# A nanobody against a Sulfurovum SiaC family protein

The starting design is a nanobody that lies across the strands of a SiaC family regulatory phosphoprotein domain-containing protein from an unclassified Sulfurovum. Its CDR1 and CDR2 loops rest on strand side chains, while CDR3 pairs with the target's backbone and reaches a helix. All structures and outcomes here are model predictions, untested by experiment.

Target sequence: MTKLHIKATKSSPEILLDPTTHQHTLKGESYPENSLEFYREFFDWIDAYIDTLEDTQEVIFNIELIYFNSSSSKVLMDLFDIFDDACEEGKSIAVNWIYNEDNDAILEYGEEFAEDYENLKFNFVVI

Starting nanobody: DVQLQASGGGSVQAGGSLRLSCVASQNISSFIGMGWYRQVPGSQRERVALILSGSTYYAGSVEGRFTISRDNAKNSIYLQMNNLKPEDSAVYYCRASNRTGYWGQGTQVTVSS

In silico complex, binder last:
């Protein structure tokens, strides 16, 4: 597999997926006009990646979003469903939910996500 | 209780280099976030460089000039600052974080033109 790098725009996050380091990043803001279209390549990559992933390989997904809309919230739920299912099957995936001290709303969203998933570990990281 | 000790500040002419060090009282591998911040009097503290697990990030004003690194064996994080400019003059603070963020004591960097 090869690295996927999508540059941030005003309304969409930077996406960096690295199959050699197993450390991945979503960073910025997410309110694209068509979330299905924007995230299609992202999910295609994720599905292929998990199919190749060894159970013992530690995977870190860094999420540093300062804003996201309701359609992007659905994207995150779909992503975390995939990760949680993979963890139930023995994969070692964790989410670092990164938030600024003065952005309580982002922290609260992360806490709400974490409550929905039994197998996927969330780490909360203040910056 | 985590203690961070920052050092390596000083005075340097523009174009010069400095290396900041931050030694932790606990194993730094237990922190997901590690970073350097800076502050001039009367302004908000600015994030300069950050390590999140294995990824590094830089403020645009320092990208290409500053490098953050860590050495788990020495329980330390570093900031290599090259091609320093007068606007880099500030008190620099290291930070280590999970849900709780810990700050080091500041170290003064002064860059003269």
């Amino acid at each position: 597999m090869t690295k996927l790098h999508i540059k941030a725009t005003k309304s969409s996050p930077e996406i960096l997926l690295d199959p050699t380091t197993h450390q991945h990043t979503l960073k910025g803001e997410s309110y694209p006009e068509n979330s299905l279209e924007f995230y299609r390549e992202f999910f295609d990559w994720i599905d292929a990646y998990i199919d190749t992933l060894e159970d013992t390989q530690e995977v870190i997904f860094n999420i540093e979003l300062i804003y996201f809309n309701s359609s992007s919230s659905k994207v995150l739920m779909d992503l975390f469903d995939i990760f949680d299912d993979a963890c139930e099957e023995g994969k070692s995936i964790a989410v670092n939910w990164i938030y600024n001290e003065d952005n309580d709303a982002i922290l609260e969203y992360g806490e709400e996500f974490a409550e929905d998933y039994e197998n996927l570990k969330f780490n909360f990281v203040v910056i | 209780d985590v203690q961070l000790q920052a050092s390596g500040g000083g005075s340097v002419q523009a174009g010069g280099s400095l290396r900041l060090s931050c030694v932790a009282s606990q194993n730094i591998s237990s922190f997901i976030g590690m970073g350097w911040y800076r502050q001039v009097p009367g302004s908000q503290r600015e994030r300069v460089a950050l390590i999140l697990s294995g990824s590094t990030y830089y403020a645009g004003s320092v990208e290409g000039r500053f490098t953050i690194s860590r050495d788990n064996a020495k329980n330390s994080i570093y900031l290599q600052m090259n091609n320093l400019k007068p606007e880099d003059s500030a008190v620099y603070y290291c930070r280590a974080s999970n849900r709780t963020g810990y700050w080091g004591q500041g170290t003064q960097v002064t860059v003269s033109s």

Numbering is sequential along each chain and follows no antibody scheme. Each round mutates the parent, the best design so far, and is compared with it.

## CDR loops on the target's strands

What happens with arginine in place of the binder's Leu52, a CDR2 residue resting on target Ile98? Computed binding goes down sharply, and no reliable pose emerges. A charged group probably sits poorly against this hydrophobic side chain.

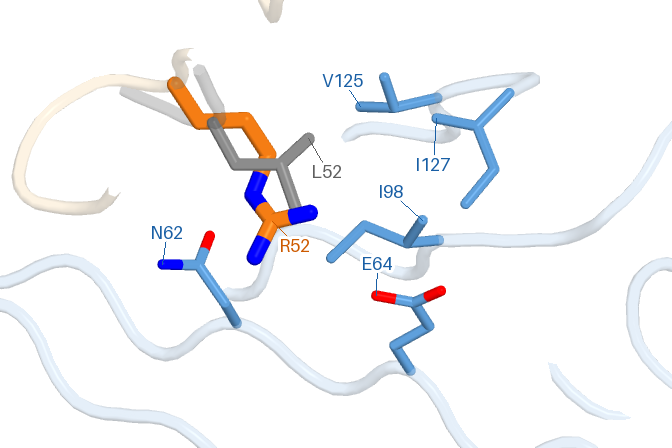
Arginine in place of Leu52, overlaid on the parent's pose near target Glu64 and Ile98, with the old side chain gray, the new one orange and target residues blue. Throughout, dashed lines are the polar contacts of just the one model drawn; the text counts only contacts that most of the models share.

How does CDR3 fare with glutamine in place of Arg95 and leucine in place of Gly101? Arg95 forms a salt bridge with target Glu101, and Gly101 grazes target Val126. The pair comes out behind in the prediction. The leucine meets target Glu101, Val126 and Ile127, but the glutamine finds no lasting partner, and contacts elsewhere with target Ile127 and Gln23 disappear. Lost charge pairing, added bulk or both could be responsible.

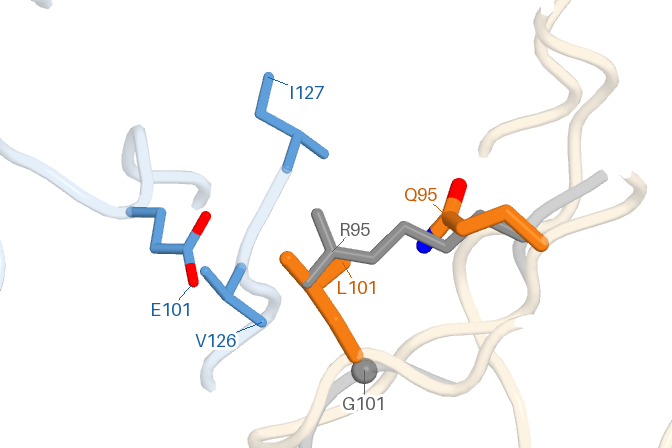
Glutamine in place of Arg95 and leucine in place of Gly101, with target Glu101, Val126 and Ile127.

What about valine in place of the binder's Ile32, which nestles against target Asn96, Asn123 and Val125 from CDR1? This mutation is expected to reduce affinity. Valine keeps only Val125, and other binder residues lose hold of target Ile127 and Gln23. The shorter side chain seems unable to fill the site.

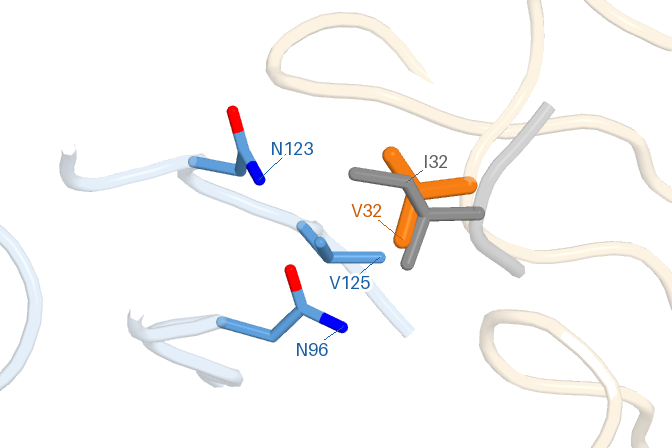
Valine in place of Ile32, with target Asn96, Asn123 and Val125.

Consider CDR2 with glutamate in place of Ser53 and valine in place of Tyr57: what follows? The serine hydrogen bonds to target Asn96, while the tyrosine bonds to target Thr25 and lies against it and Lys27. The variant is predicted to bind more weakly. Both new side chains merely brush the target, and framework Arg47 leaves target Ile127. The missing hydrogen bonds are a plausible cost, though neither mutation can be singled out.

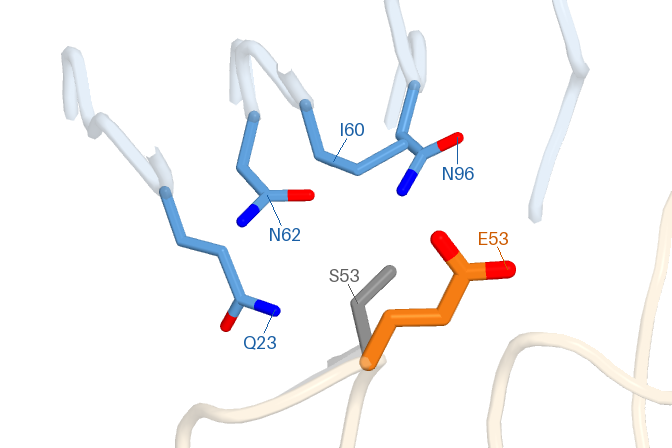
Glutamate in place of Ser53, with target Gln23, Ile60, Asn62 and Asn96.

And with asparagine in place of Ser53 and tyrosine in place of Ser55? These binder serines hydrogen bond to target Asn96 and, through the backbone, target Gln23, respectively. Computed binding goes down. The asparagine bonds to Gln23, and the tyrosine leans on Gln23 and bonds to target Thr21. However, binder Gly54 and Tyr57 lose their hydrogen bonds and Arg47 leaves target Ile127, suggesting that the larger pair shifts the loop.

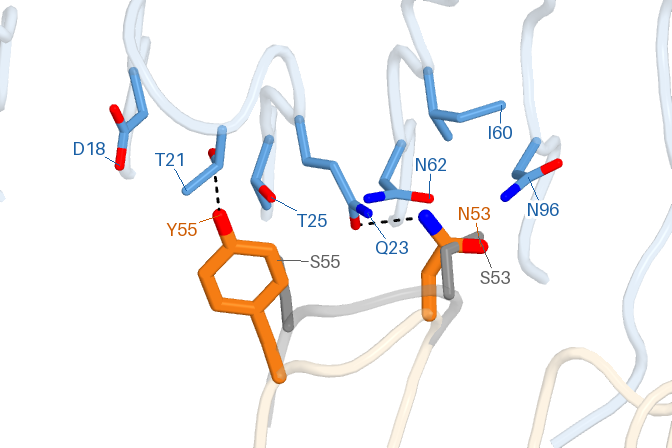
Asparagine in place of Ser53 and tyrosine in place of Ser55, with target Thr21, Gln23 and Asn96.

## Polar contacts of CDR3 and CDR2

What does lysine in place of the binder's Arg99 do? This CDR3 arginine touches Leu107 and forms a salt bridge with Glu111 on the target's helix, while pairing backbones with target Phe124. Lysine comes out ahead in the prediction and joins the parent. It retains those interactions, adds packing against Phe124 and gains a backbone hydrogen bond with target Tyr99. Its slimmer tip may fit better while supplying the same charge.

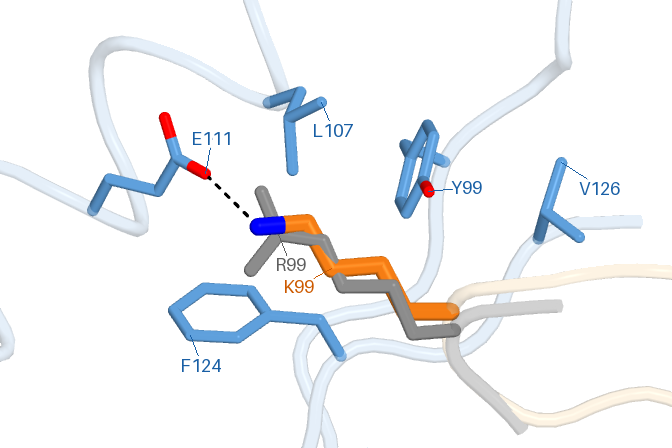
Lysine in place of Arg99, with target Tyr99, Leu107, Glu111 and Phe124.

How does glutamine do in place of the binder's Tyr57, which hydrogen bonds to target Thr25? It is expected to enhance affinity and is carried forward alongside Lys99. Glutamine lies against target Lys27 and hydrogen bonds to both it and target Glu64. An amide can donate and accept hydrogen bonds, which likely suits these oppositely charged neighbours.

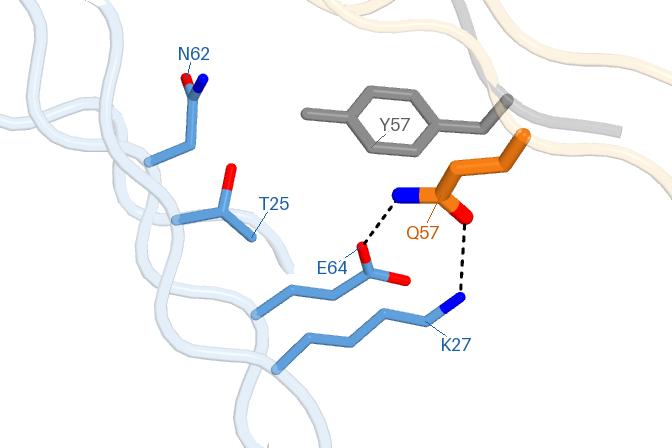
Glutamine in place of Tyr57, with target Thr25, Lys27 and Glu64.

## Around the target's C-terminal strand

What is the effect of arginine in place of the binder's Ile32, seated against target Asn96, Asn123 and Val125? It is predicted to be severely damaging, leaving no dependable pose. Together with the valine result, this suggests a site that needs a nonpolar side chain of about isoleucine's size.

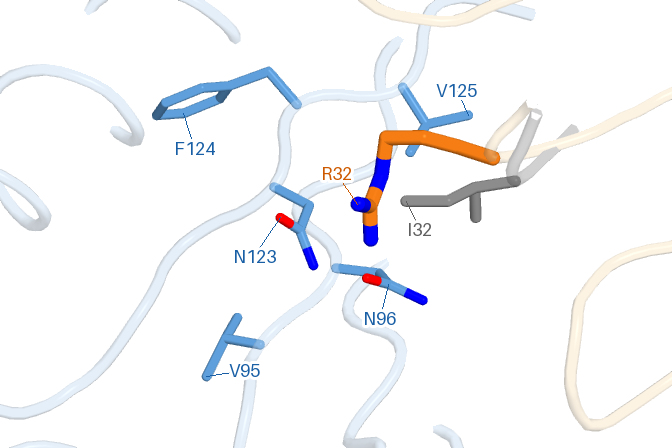
Arginine in place of Ile32, overlaid on the parent's pose beside target Asn96, Asn123 and Val125.

Where do glycine in place of Arg95 and proline in place of Gly101 leave CDR3? The original residues pair with target Glu101 and skim target Val126, respectively. The variant falls far behind in the prediction and cannot be placed with confidence. Glycine cannot form the salt bridge and proline restricts the backbone, so either could unsettle the loop.

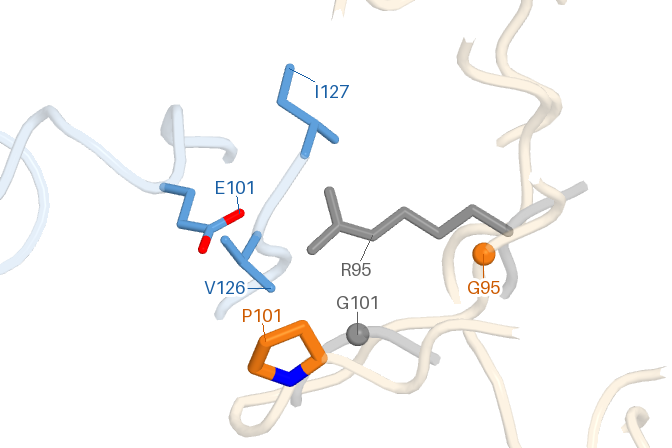
Glycine in place of Arg95 and proline in place of Gly101, with target Glu101, Val126 and Ile127.

What comes of tyrosine in place of the binder's Asn98, whose backbone hydrogen bonds to that of target Val126? Computed binding drops steeply, with no trustworthy pose. A backbone contact does not explain this sensitivity, but asparagine may support a loop shape that tyrosine disfavors.

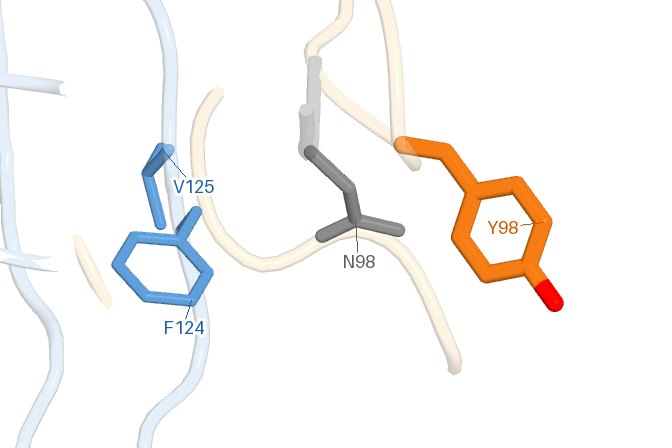
Tyrosine in place of Asn98, overlaid on the parent's pose near target Phe124 and Val125.

How does methionine compare in place of the binder's Leu52, against target Ile98? The variant is predicted to bind more weakly. Methionine still packs against Ile98, so the contacts offer no clear explanation. Its greater flexibility may carry a cost with no new interaction to repay it.

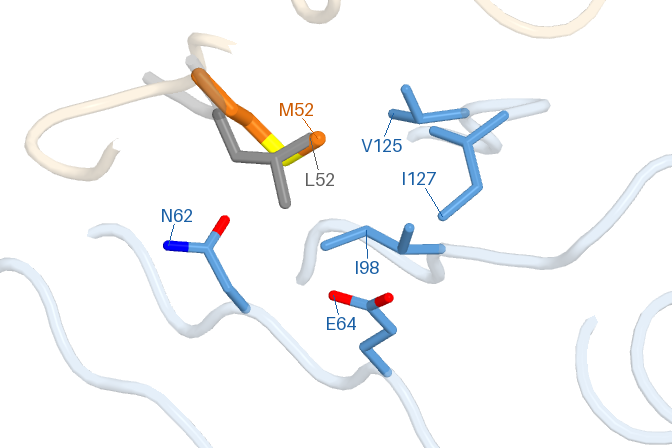
Methionine in place of Leu52, with target Asn62, Glu64 and Ile98.

## CDR3 beside target Val126

What does leucine in place of the binder's Gly101 do on its own, where glycine only skims target Val126? It is expected to reduce affinity greatly. Leucine presses against target Glu101 and Val126, but binder Arg95 loses its salt bridge to that glutamate, and Lys99 loses its bond to target Tyr99. The added bulk apparently disrupts more valuable polar contacts.

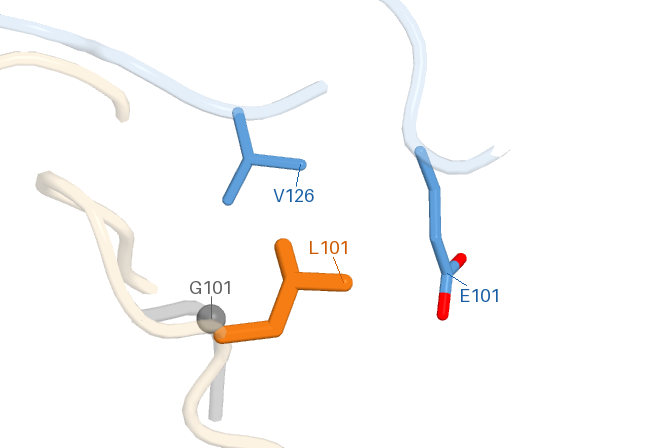
Leucine in place of Gly101, with target Glu101 and Val126.

What if glutamine in place of Ser97 accompanies leucine in place of Gly101? Binder Ser97 nestles against target Val126 and hydrogen bonds to its backbone, while Gly101 grazes the same residue. The pair is predicted to be highly damaging, and its pose is uncertain. Leucine alone already carries a large predicted penalty, so glutamine's share is unknown.

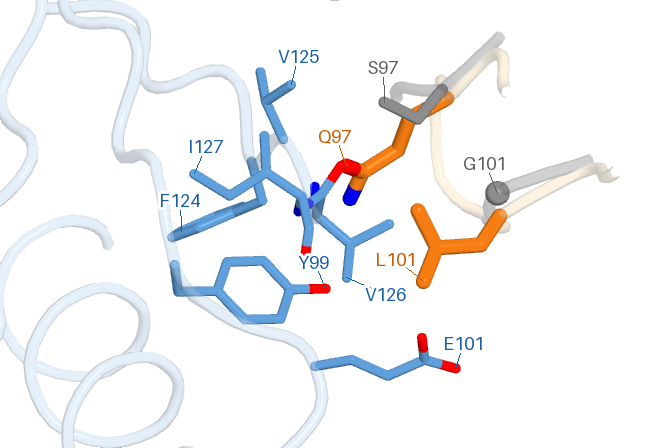
Glutamine in place of Ser97 and leucine in place of Gly101, overlaid on the parent's pose near target Glu101 and Val126.

How about glycine in place of Thr100 and lysine in place of Gly101, where both binder residues lightly touch target Val126? Computed binding goes down a long way, and no convincing pose remains. Lysine might seem a natural partner for target Glu101, but crowding at this position or a looser backbone next door may outweigh any attraction.

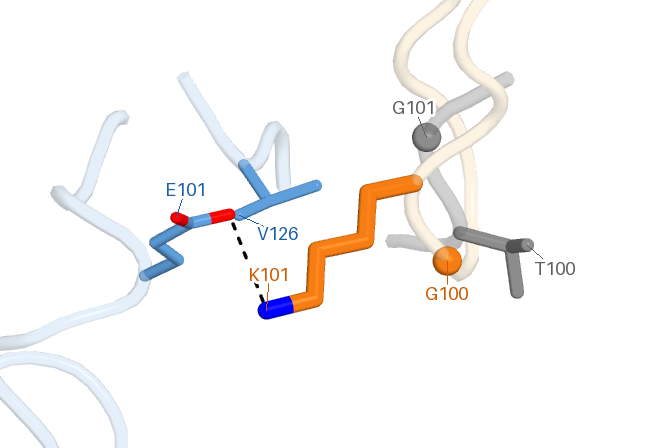
Glycine in place of Thr100 and lysine in place of Gly101, with target Glu101 and Val126.

What happens with arginine in place of the binder's Asn98, the backbone partner of target Val126? It comes out behind in the prediction, though by less than tyrosine. The backbone bond survives, so the contacts leave the loss unexplained. A role for asparagine in shaping the loop would fit both results.

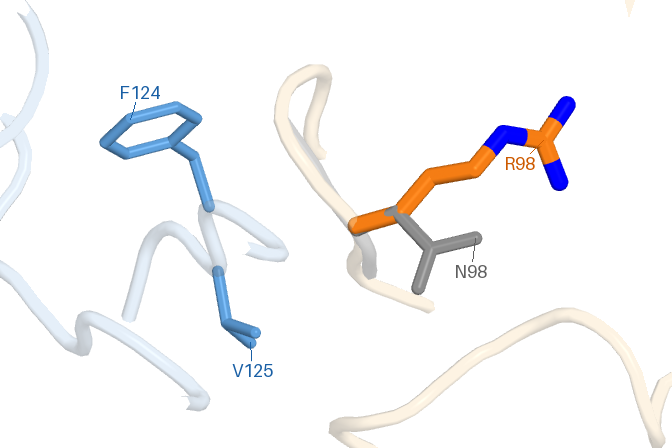
Arginine in place of Asn98, with target Phe124 and Val125.

## CDR2 on the strand surface

How does the binder fare with tyrosine in place of Leu52 and asparagine in place of Ser55? The leucine rests on target Ile98, and the serine now only grazes target Gln23 and Asn62. The pair is predicted to bind more tightly and is kept. Tyrosine covers target Asn62, Glu64 and Ile98 and hydrogen bonds to Glu64, while asparagine just brushes target Thr25. Binder Ser53 trades its bond to target Asn96 for a backbone bond with Asn62, and Gln57 loses its bond to target Lys27. A ring with a polar tip plausibly suits this mixed surface, although neither mutation is tried alone.

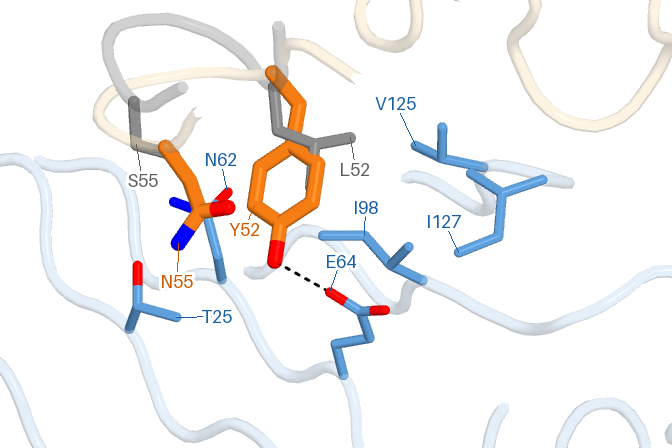
Tyrosine in place of Leu52 and asparagine in place of Ser55, with target Thr25, Asn62, Glu64 and Ile98.

## What this target wants

The best design carries Tyr52, Asn55, Gln57 and Lys99. It comes out far ahead of the start in the prediction, with a confidently modelled interface.

Final nanobody: DVQLQASGGGSVQAGGSLRLSCVASQNISSFIGMGWYRQVPGSQRERVALIYSGNTQYAGSVEGRFTISRDNAKNSIYLQMNNLKPEDSAVYYCRASNKTGYWGQGTQVTVSS

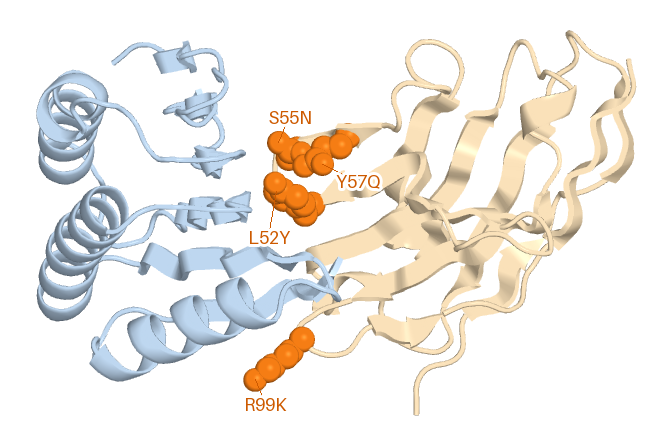
The final complex, with the target pale blue, the binder pale orange and the side chains that differ from the start as orange spheres.

On the strands, the predictions favor binder Ile32 against target Val125 and its neighbours. They also favor Tyr52, tried together with Asn55, spanning target Ile98 and Glu64, and the amide of Gln57 between target Lys27 and Glu64. Binder Arg47 and Leu50 cover target Ile127.

In CDR3, they favor keeping Ser97 and Asn98 along target Val126, with positive charges at Arg95 for target Glu101 and Lys99 for target Glu111. They argue against arginine at binder positions 32 and 52, shortening Ile32, methionine at 52, larger residues at 98 and replacing Gly101, where new packing can come at the expense of existing polar contacts.